User: What is the target, and where does the binder sit?

The target sequence is MMNTRFLRNFVLFLGLSTPFTVHATPFDPLIGTWKVVDSRTGSYLSDIVIRRNSKTEQYSAVIVKMYPSAQETVPTTCTLCSGSLKDQPIIGMEVLTGLKMLIQNEEFGQGVWVNPYDGYKYSINGRLSKTGKMLNINAKNPSNNTFRNMTWIRL

The starting binder is SPEAIIKRIIKDLSPELRKKQMKLFRKALKKARKKGKKKGMSPQAVLSEALIYVMLIAGANGELIMD

Structure prediction before any mutation:
């Protein structure tokens, strides 16, 4: 039956179908930019960048954006923080340290999160959604029984 | 200043890596400023974009962390 071109030609044309955007996305479930949302109010609090120390396998995060609030003045420095964080600019502040993967791609814990509004340190645990696009965060300050529930949404 | 912010973010890297990351940040900031002039971005938005680039794409702490 015929076609001298049948196998040779369609292989050559597949070169145009290669993905134009191969993401060098980290092969890590948490690395990336996330929007921090107050679960109680739905208010956008900040954007953070999560990074991972491959030697310790611990996650940290830095604030890169603060959102305006109708309820309170948004701080630019952490005046209520203690230690090395006191009076530091909030943009660029390391608000998360020491977070570990406890269950592969599913549960994370043992992290310390600093709320830039009150300066308190919270022990945090997080559960990653099946899609990898949402983290449900429970933050507890054991010293004063305060709680914060946050939803971190992958951007 | 933008330089003070990035210096704080990278303070725990080795001196050689800090020098490399400062160079990458200055390059990223220049690109973000050019984009900001074109799109009318605020100085804060420009800084945010440069920080995201250095921390994720150029891998300031992430390349050491991810490797």
């Amino acid at each position: 039956m015929m076609n001298t071109r049948f196998l040779r030609n369609f292989v050559l044309f597949l070169g145009l179908s290669t993905p134009f955007t191969v993401h060098a996305t980290p092969f890590d479930p948490l690395i990336g930019t996330w929007k921090v949302v107050d679960s109680r109010t739905g208010s956008y609090l900040s954007d953070i960048v999560i990074r991972r120390n491959s030697k310790t396998e611990q996650y940290s995060a830095v604030i890169v954006k603060m959102y305006p609030s109708a309820q309170e003045t948004v701080p630019t420095t952490c005046t209520l923080c203690s230690g090395s964080l006191k009076d530091q600019p909030i943009i660029g502040m390391e608000v998360l340290t020491g977070l570990k993967m406890l269950i592969q791609n599913e549960e994370f814990g043992q992290g310390v999160w600093v709320n830039p509004y009150d300066g308190y340190k919270y022990s945090i645990n997080g559960r990653l959604s099946k899609t990898g696009k949402m983290l449900n965060i429970n933050a507890k300050n054991p010293s004063n029984n305060t709680f914060r529930n946050m939803t971190w949404i992958r951007l | 200043s933008p330089e003070a912010i990035i210096k704080r973010i990278i303070k725990d890297l080795s001196p050689e890596l800090r020098k490399k990351q400062m160079k990458l940040f200055r390059k990223a900031l220049k690109k973000a400023r050019k984009k900001g002039k074109k799109k009318g971005m605020s100085p804060q938005a420009v800084l945010s974009e440069a920080l995201i680039y250095v921390m994720l794409i150029a891998g300031a702490n992430g390349e050491l962390i991810m490797d």

Model: The target is a DUF2147 domain-containing protein. The site spans strands carrying Val49, Arg51, Val62 and Val64, plus neighbouring loops carrying Ile31 and Ile91. The 67-residue minibinder starts with its first and third helices against this surface. All structures and binding changes here are predicted, not measured.

User: Assess whether M55R/L56F damages binding to the target.

Model: It does; predicted binding suffers greatly against the start, our first running best. In the binder's third helix, Met55 rests on target Val49 and Val62, and Leu56 on Gly32 and Val49. The mutant cannot be placed reliably, but charge and a bulky ring may suit this nonpolar patch poorly.

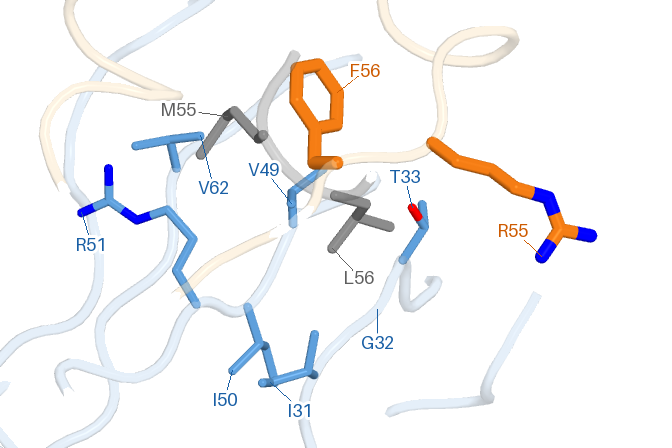
M55R/L56F near target Gly32, Val49 and Val62, with old side chains gray, new ones orange and target residues blue. Each close-up shows one of several predicted models, with close polar atoms joined by dashes; only those that persist from model to model count as bonds in the text.

User: State whether M55E/N61S is favourable or unfavourable for binding.

Model: Unfavourable, by prediction, with no dependable pose. Binder Asn61 has no lasting contact to lose, so suspicion falls on Glu55, which would bring a charge to the target's valines.

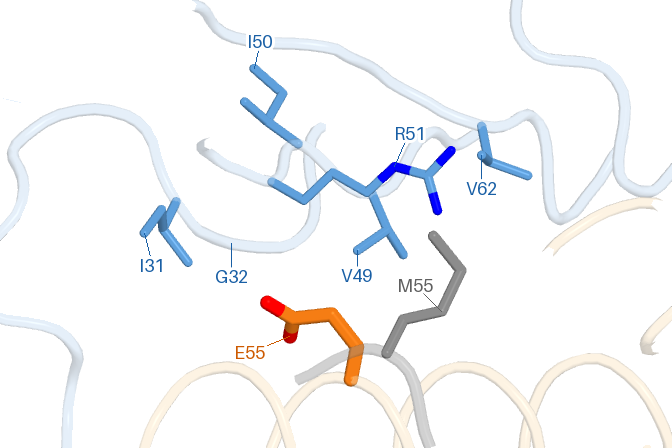
M55E overlaid on the earlier pose, near target Val49 and Val62.

User: Can I5M/R8E be regarded as beneficial for engaging the target?

Model: No, it is predicted to be detrimental. In the binder's first helix, Ile5 grazes target Ile91 and Gly92, while Arg8 hydrogen-bonds to the backbone of Pro89. Glutamate cannot donate that bond, though the mutant's placement is too uncertain to establish a cause.

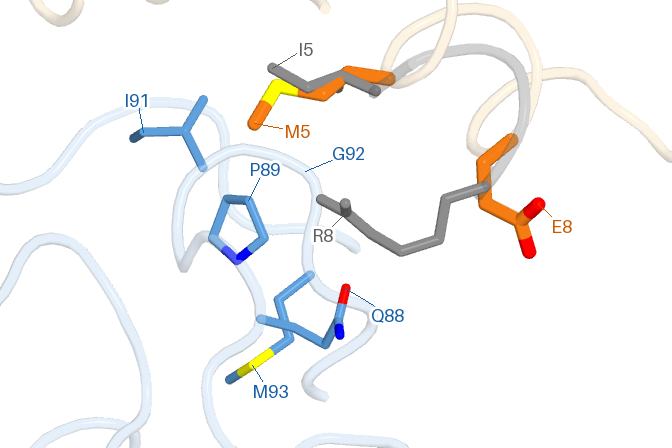
I5M/R8E near target Pro89, Ile91 and Gly92.

User: Can you tell me whether L51W/N61F improves or worsens binding?

Model: It worsens predicted binding sharply, and no trustworthy pose emerges. Binder Leu51 only brushes target Val64 and Ile91, and Asn61 has no steady partner. The large aromatic replacements may simply not fit.

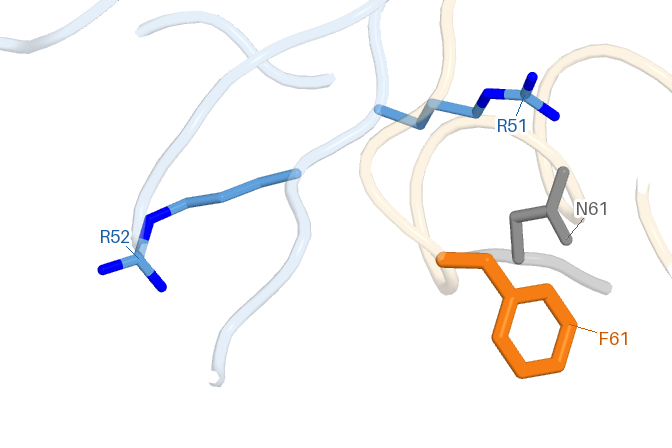
N61F overlaid on the earlier pose, near target Arg51 and Arg52.

User: quick q: does R8L/D67L make the binder bind better?

Model: No, it is predicted to bind far worse. Leucine forfeits binder Arg8's bond to target Pro89 and replaces the terminal Asp67, which skims target Ser54. With the pose unresolved, neither mutation can be singled out.

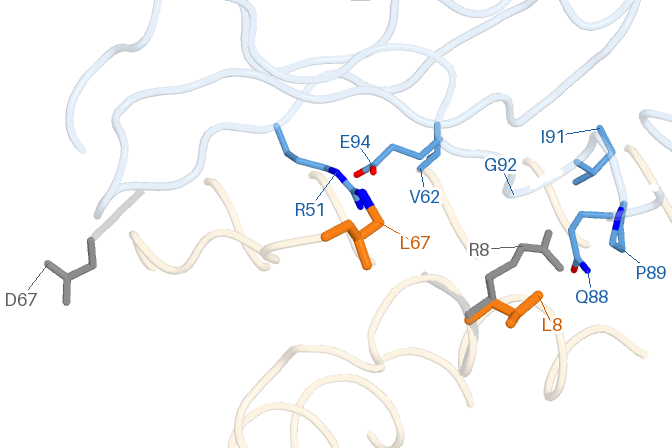
R8L/D67L, with target Arg51, Pro89 and Ile91 shown.

User: Assess whether I5T/R8F damages binding.

Model: It does; predicted binding suffers badly, and the placement is unreliable. Binder Thr5 would offer target Ile91 less nonpolar surface than isoleucine, and Phe8 puts a rigid ring where arginine bonds to target Pro89. Either could contribute.

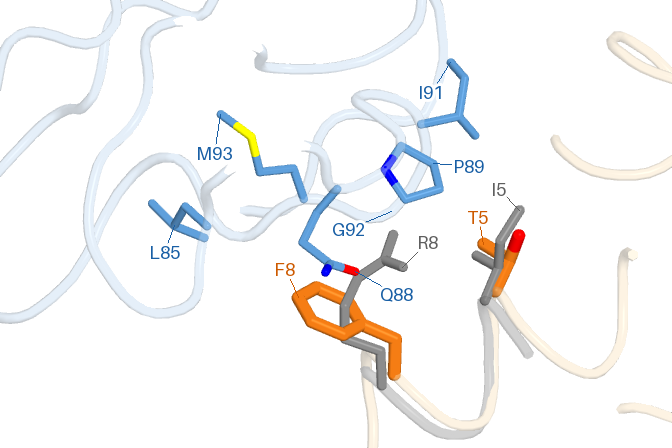
I5T/R8F overlaid on the earlier pose, near target Pro89, Ile91 and Gly92.

User: State whether S48K/L56F is favourable or unfavourable.

Model: Unfavourable in the prediction, which settles on no clear pose. Binder Ser48, in the third helix, hydrogen-bonds to the backbone of target Val64, and lysine is probably too long to copy that. Phe56 also replaces the leucine against target Gly32 and Val49, so the cause is ambiguous.

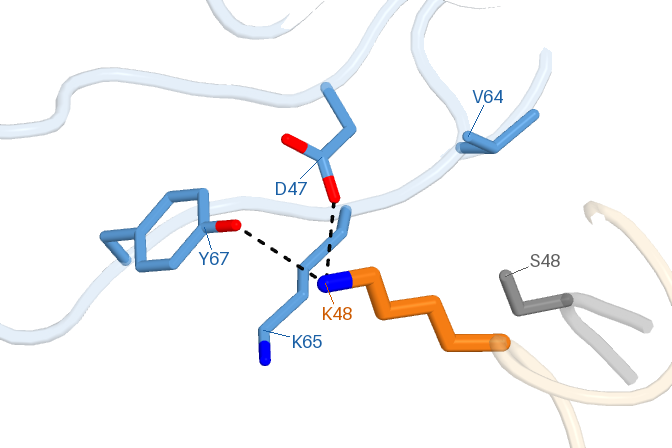
S48K near target Val64 and Lys65.

User: Can R8I/I52V be regarded as beneficial?

Model: Yes, it is predicted to be highly beneficial, and it becomes the running best. Binder Ile8 gives up the bond to target Pro89 and just grazes Gly92, while the smaller Val52 keeps isoleucine's contact with target Val64. The pose shifts: binder Ile5 settles on target Ile91, Gln44 on Thr76 and Ser48 on Lys65, although Met55 leaves Val62.

The gain may come from this reseating, and neither mutation can take sole credit. Arg8's bond is evidently dispensable here, so losing it need not explain the earlier setbacks.

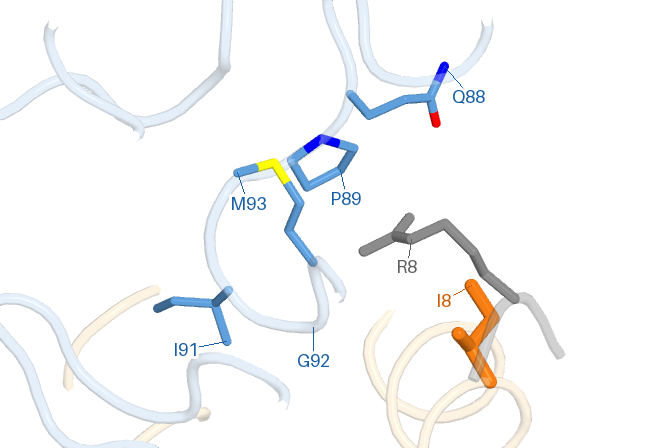
R8I near target Pro89, Ile91 and Gly92.

User: Can you tell me whether I9L/S48R improves or worsens binding?

Model: It worsens predicted binding greatly, leaving no credible pose. In the running best, first-helix Ile9 lies against target Val62 and Gly92, with a backbone hydrogen bond to Arg51. Leucine could keep that bond but branches differently. Arginine at binder position 48 would probably disrupt serine's bond to target Val64 and bring positive charge beside Lys65.

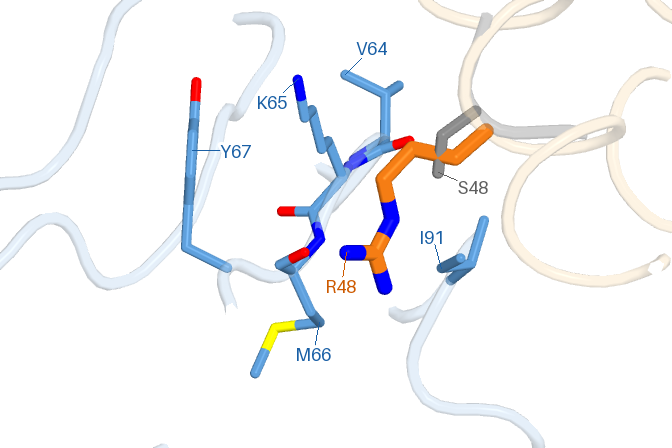
S48R overlaid on the earlier pose, near target Val64 and Lys65.

User: quick q: does L17Y/S48G make it bind better?

Model: No, predicted binding is worse. Binder position 17, in the second helix, has no steady contact either way. Gly48 loses serine's hydrogen bond and only skims target Val64 and Lys65. New contacts, from binder Val52 to target Lys65 and binder Leu64 to target Val49, apparently fail to compensate.

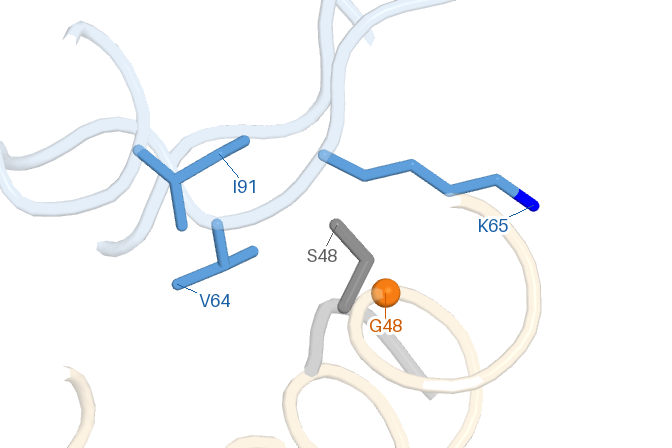
S48G near target Val64 and Lys65.

User: Assess whether L56G/M66L damages binding.

Model: It doesn't; predicted binding is stable, and the running best stays. Binder Leu56 now lies against target Thr33 and Leu155, whereas glycine merely brushes Thr33. In the binder's tail, Leu66 keeps methionine's contacts with target Arg51, Arg52 and Asn53 and its backbone bonds to Arg52 and Ser54, though binder Ile65 leaves target Ile31. This suggests that Leu56 contributes little and that leucine can stand in for Met66.

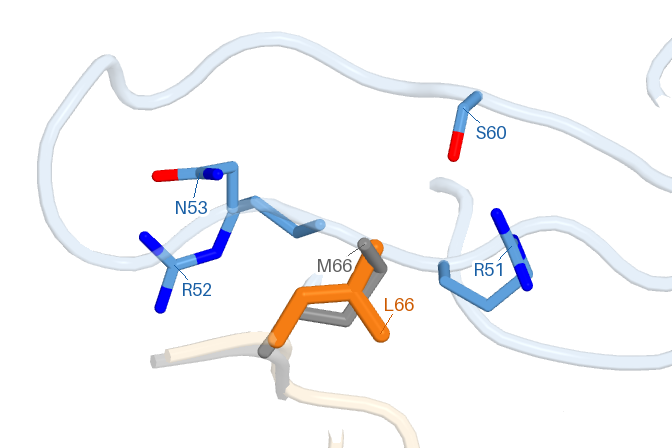
M66L near target Arg51, Arg52 and Asn53.

User: State whether I5L/Q44I is favourable or unfavourable.

Model: Unfavourable, as modelled. Binder Leu5 still meets target Ile91. Gln44, in the binder's third helix, reaches both target Thr76 and Ile91, but isoleucine keeps only Thr76, perhaps because it is shorter.

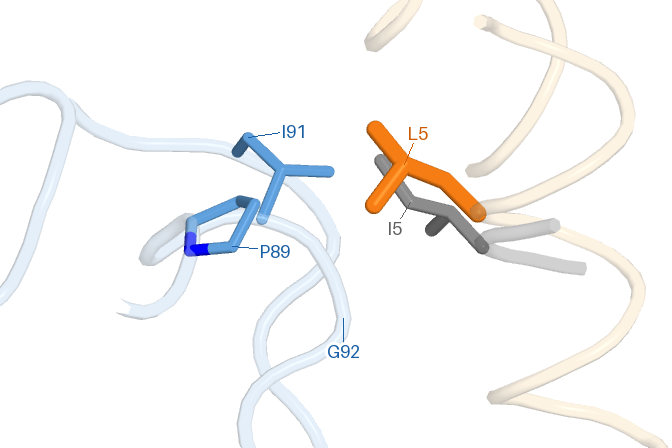
I5L near target Ile91 and Gly92.

User: Can L56F/E63Q be regarded as beneficial?

Model: No, it is predicted to be very detrimental. Binder Phe56 keeps target Leu155 but loses Thr33, and tail position 63 has no steady contact before or after. These contacts don't explain so large a drop. Every candidate with Phe56 so far fares poorly, hinting that bulk is unwelcome, but each carries another mutation.

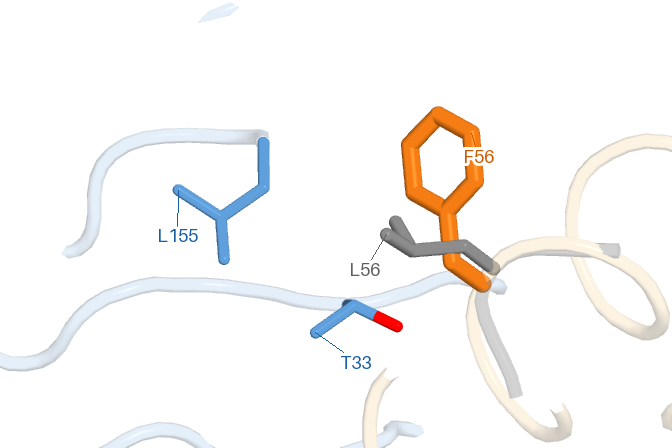
L56F near target Thr33 and Leu155.

User: Can you tell me whether L51V/D67E improves or worsens binding?

Model: It worsens predicted binding considerably. Binder Leu51 rests on target Val64 in the running best, and the shorter valine loses that contact. Glu67 gives up aspartate's light touch on target Ser54 and Lys55. Binder Gln44 also leaves target Thr76, and Ile65 leaves Ile31, suggesting a wider loosening.

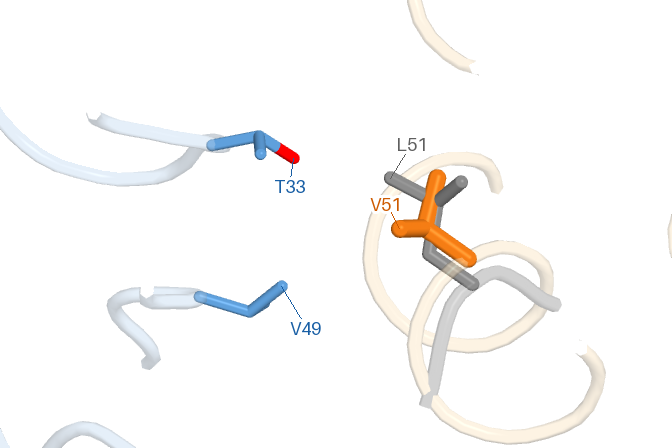
L51V with the old binder overlaid on the new pose, showing target Thr33 and Val49.

User: quick q: does S48E/M55I make it bind better?

Model: No, it is expected to bind much worse, with no reliable placement. Binder Glu48 cannot donate a hydrogen bond to target Val64's backbone as serine can. Ile55 stays nonpolar but may lack methionine's flexible reach toward target Val49.

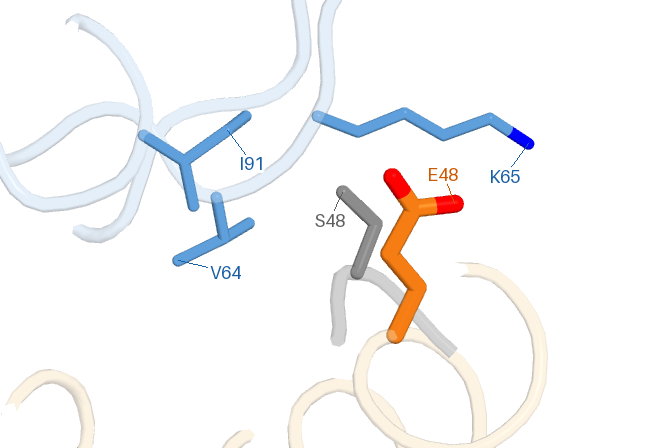
S48E near target Val64 and Lys65.

User: Assess whether I9A/L47K damages binding.

Model: It does; predicted binding suffers severely, and the pose is uncertain. Alanine removes most of the binder side chain covering target Val62 and Gly92, while lysine puts a charge where third-helix Leu47 meets target Ile91. Both plausibly weaken hydrophobic contact.

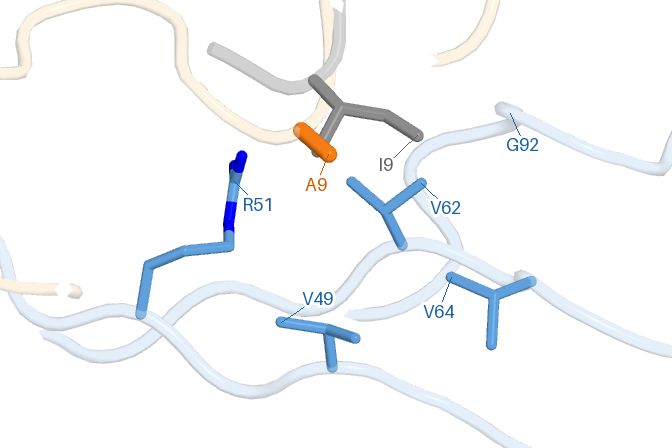
I9A near target Arg51, Val62 and Gly92.

User: State whether L64Q/M66Q is favourable or unfavourable.

Model: Strongly unfavourable, by prediction. Binder Leu64 lies against target Ile31 and Arg51 and, like Met66, pairs its backbone with Arg52. In a shifted pose, both glutamines touch Ile31 and Gln64 bonds to target Asp28's backbone, but the pairing disappears, along with Met66's hold on Arg51, Asn53 and Ser54.

Binder Val52 gains target Lys65 and Asp67 bonds to Ser54, while Ile5, Ser48 and Ile65 lose contacts. Nonpolar side chains probably help hold the tail in register.

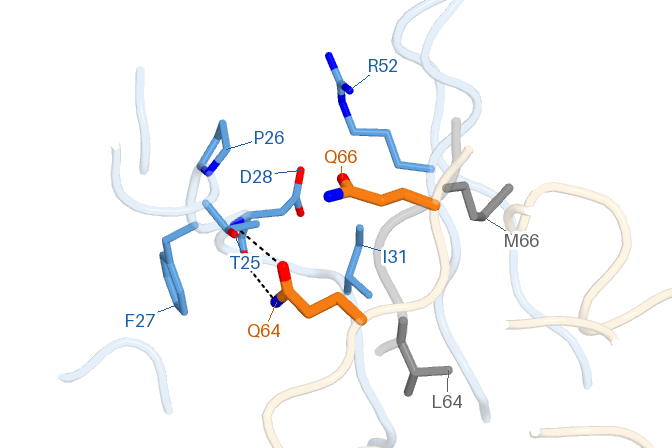
L64Q/M66Q with the old binder overlaid on the new pose, near target Asp28, Ile31 and Arg52.

User: Can Q21Y/G62D be regarded as beneficial?

Model: Yes, it is predicted to be beneficial, and it becomes the running best. Binder Gly62 has no steady partner, whereas Asp62 rests against target Phe27 and hydrogen-bonds to the backbone of Asp28. Binder Leu56 loses target Thr33. Second-helix position 21 makes no lasting contact as either residue, so Asp62 is the likelier contributor, though it is not tested alone.

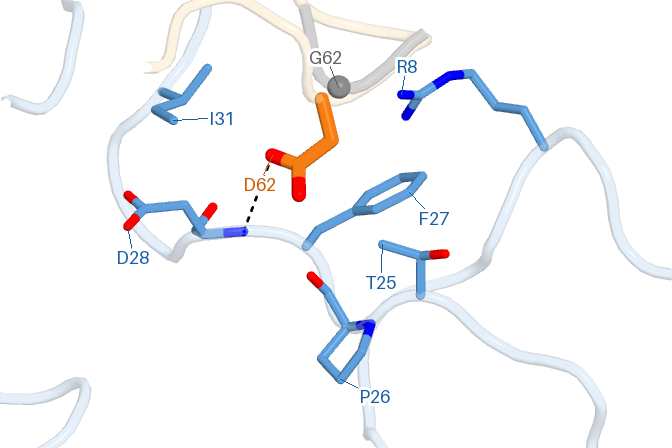
G62D near target Phe27 and Asp28.

User: Can you tell me whether N61G/L64K improves or worsens binding?

Model: It worsens predicted binding heavily, and the mutant cannot be positioned with confidence. Binder Lys64 would put positive charge where leucine meets target Ile31 and Arg51, possibly upsetting the pairing with Arg52. Asn61 has no steady contact, but glycine could loosen the end of the binder's third helix.

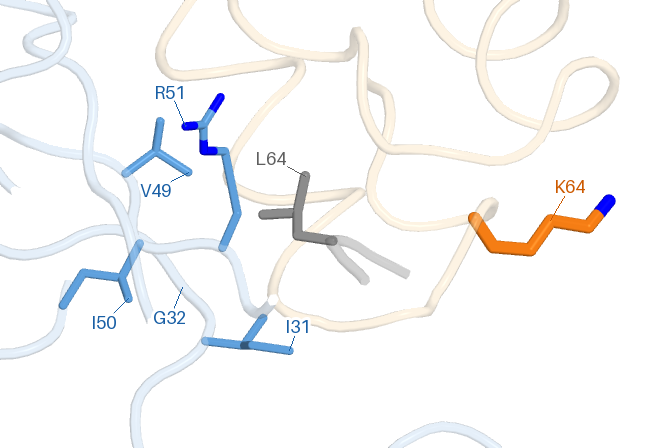
L64K overlaid on the earlier pose, near target Ile31 and Arg51.

User: Which design is best overall, and what does this target want?

Model: The best carries R8I/I52V and Q21Y/G62D. It is predicted to bind far better than the start, with a confidently modelled interface.

Its sequence is SPEAIIKIIIKDLSPELRKKYMKLFRKALKKARKKGKKKGMSPQAVLSEALVYVMLIAGANDELIMD

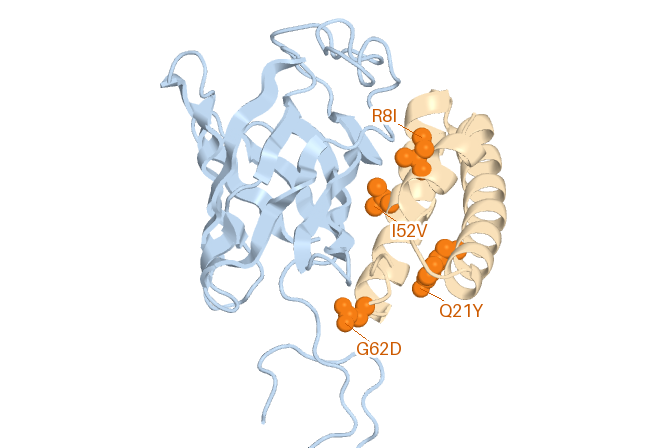
The whole final complex, with the target pale blue, the binder pale orange and side chains that differ from the start as orange spheres.

The predictions favour aliphatic side chains over the target's nonpolar surface: binder Ile5 and Leu47 on target Ile91, Ile9 on Val62, Leu51 on Val64 and Met55 on Val49. They also favour Ile8 together with Val52, glutamine at binder position 44 for target Thr76, and a small serine at 48 to bond with target Val64's backbone.

In the binder's tail, they favour Asp62 against target Phe27 and Asp28, nonpolar Leu64 and Ile65 against Ile31, and methionine or leucine at 66, with the backbone paired to target Arg52 and Ser54.

Since the mutations come in pairs, individual warnings are inferences. The predictions discourage charge at binder positions 47, 48, 55 and 64, glycine at 48, shortening Ile9 or Leu51, aromatic bulk at 51 or 56, and polar replacements for Leu64 and Met66.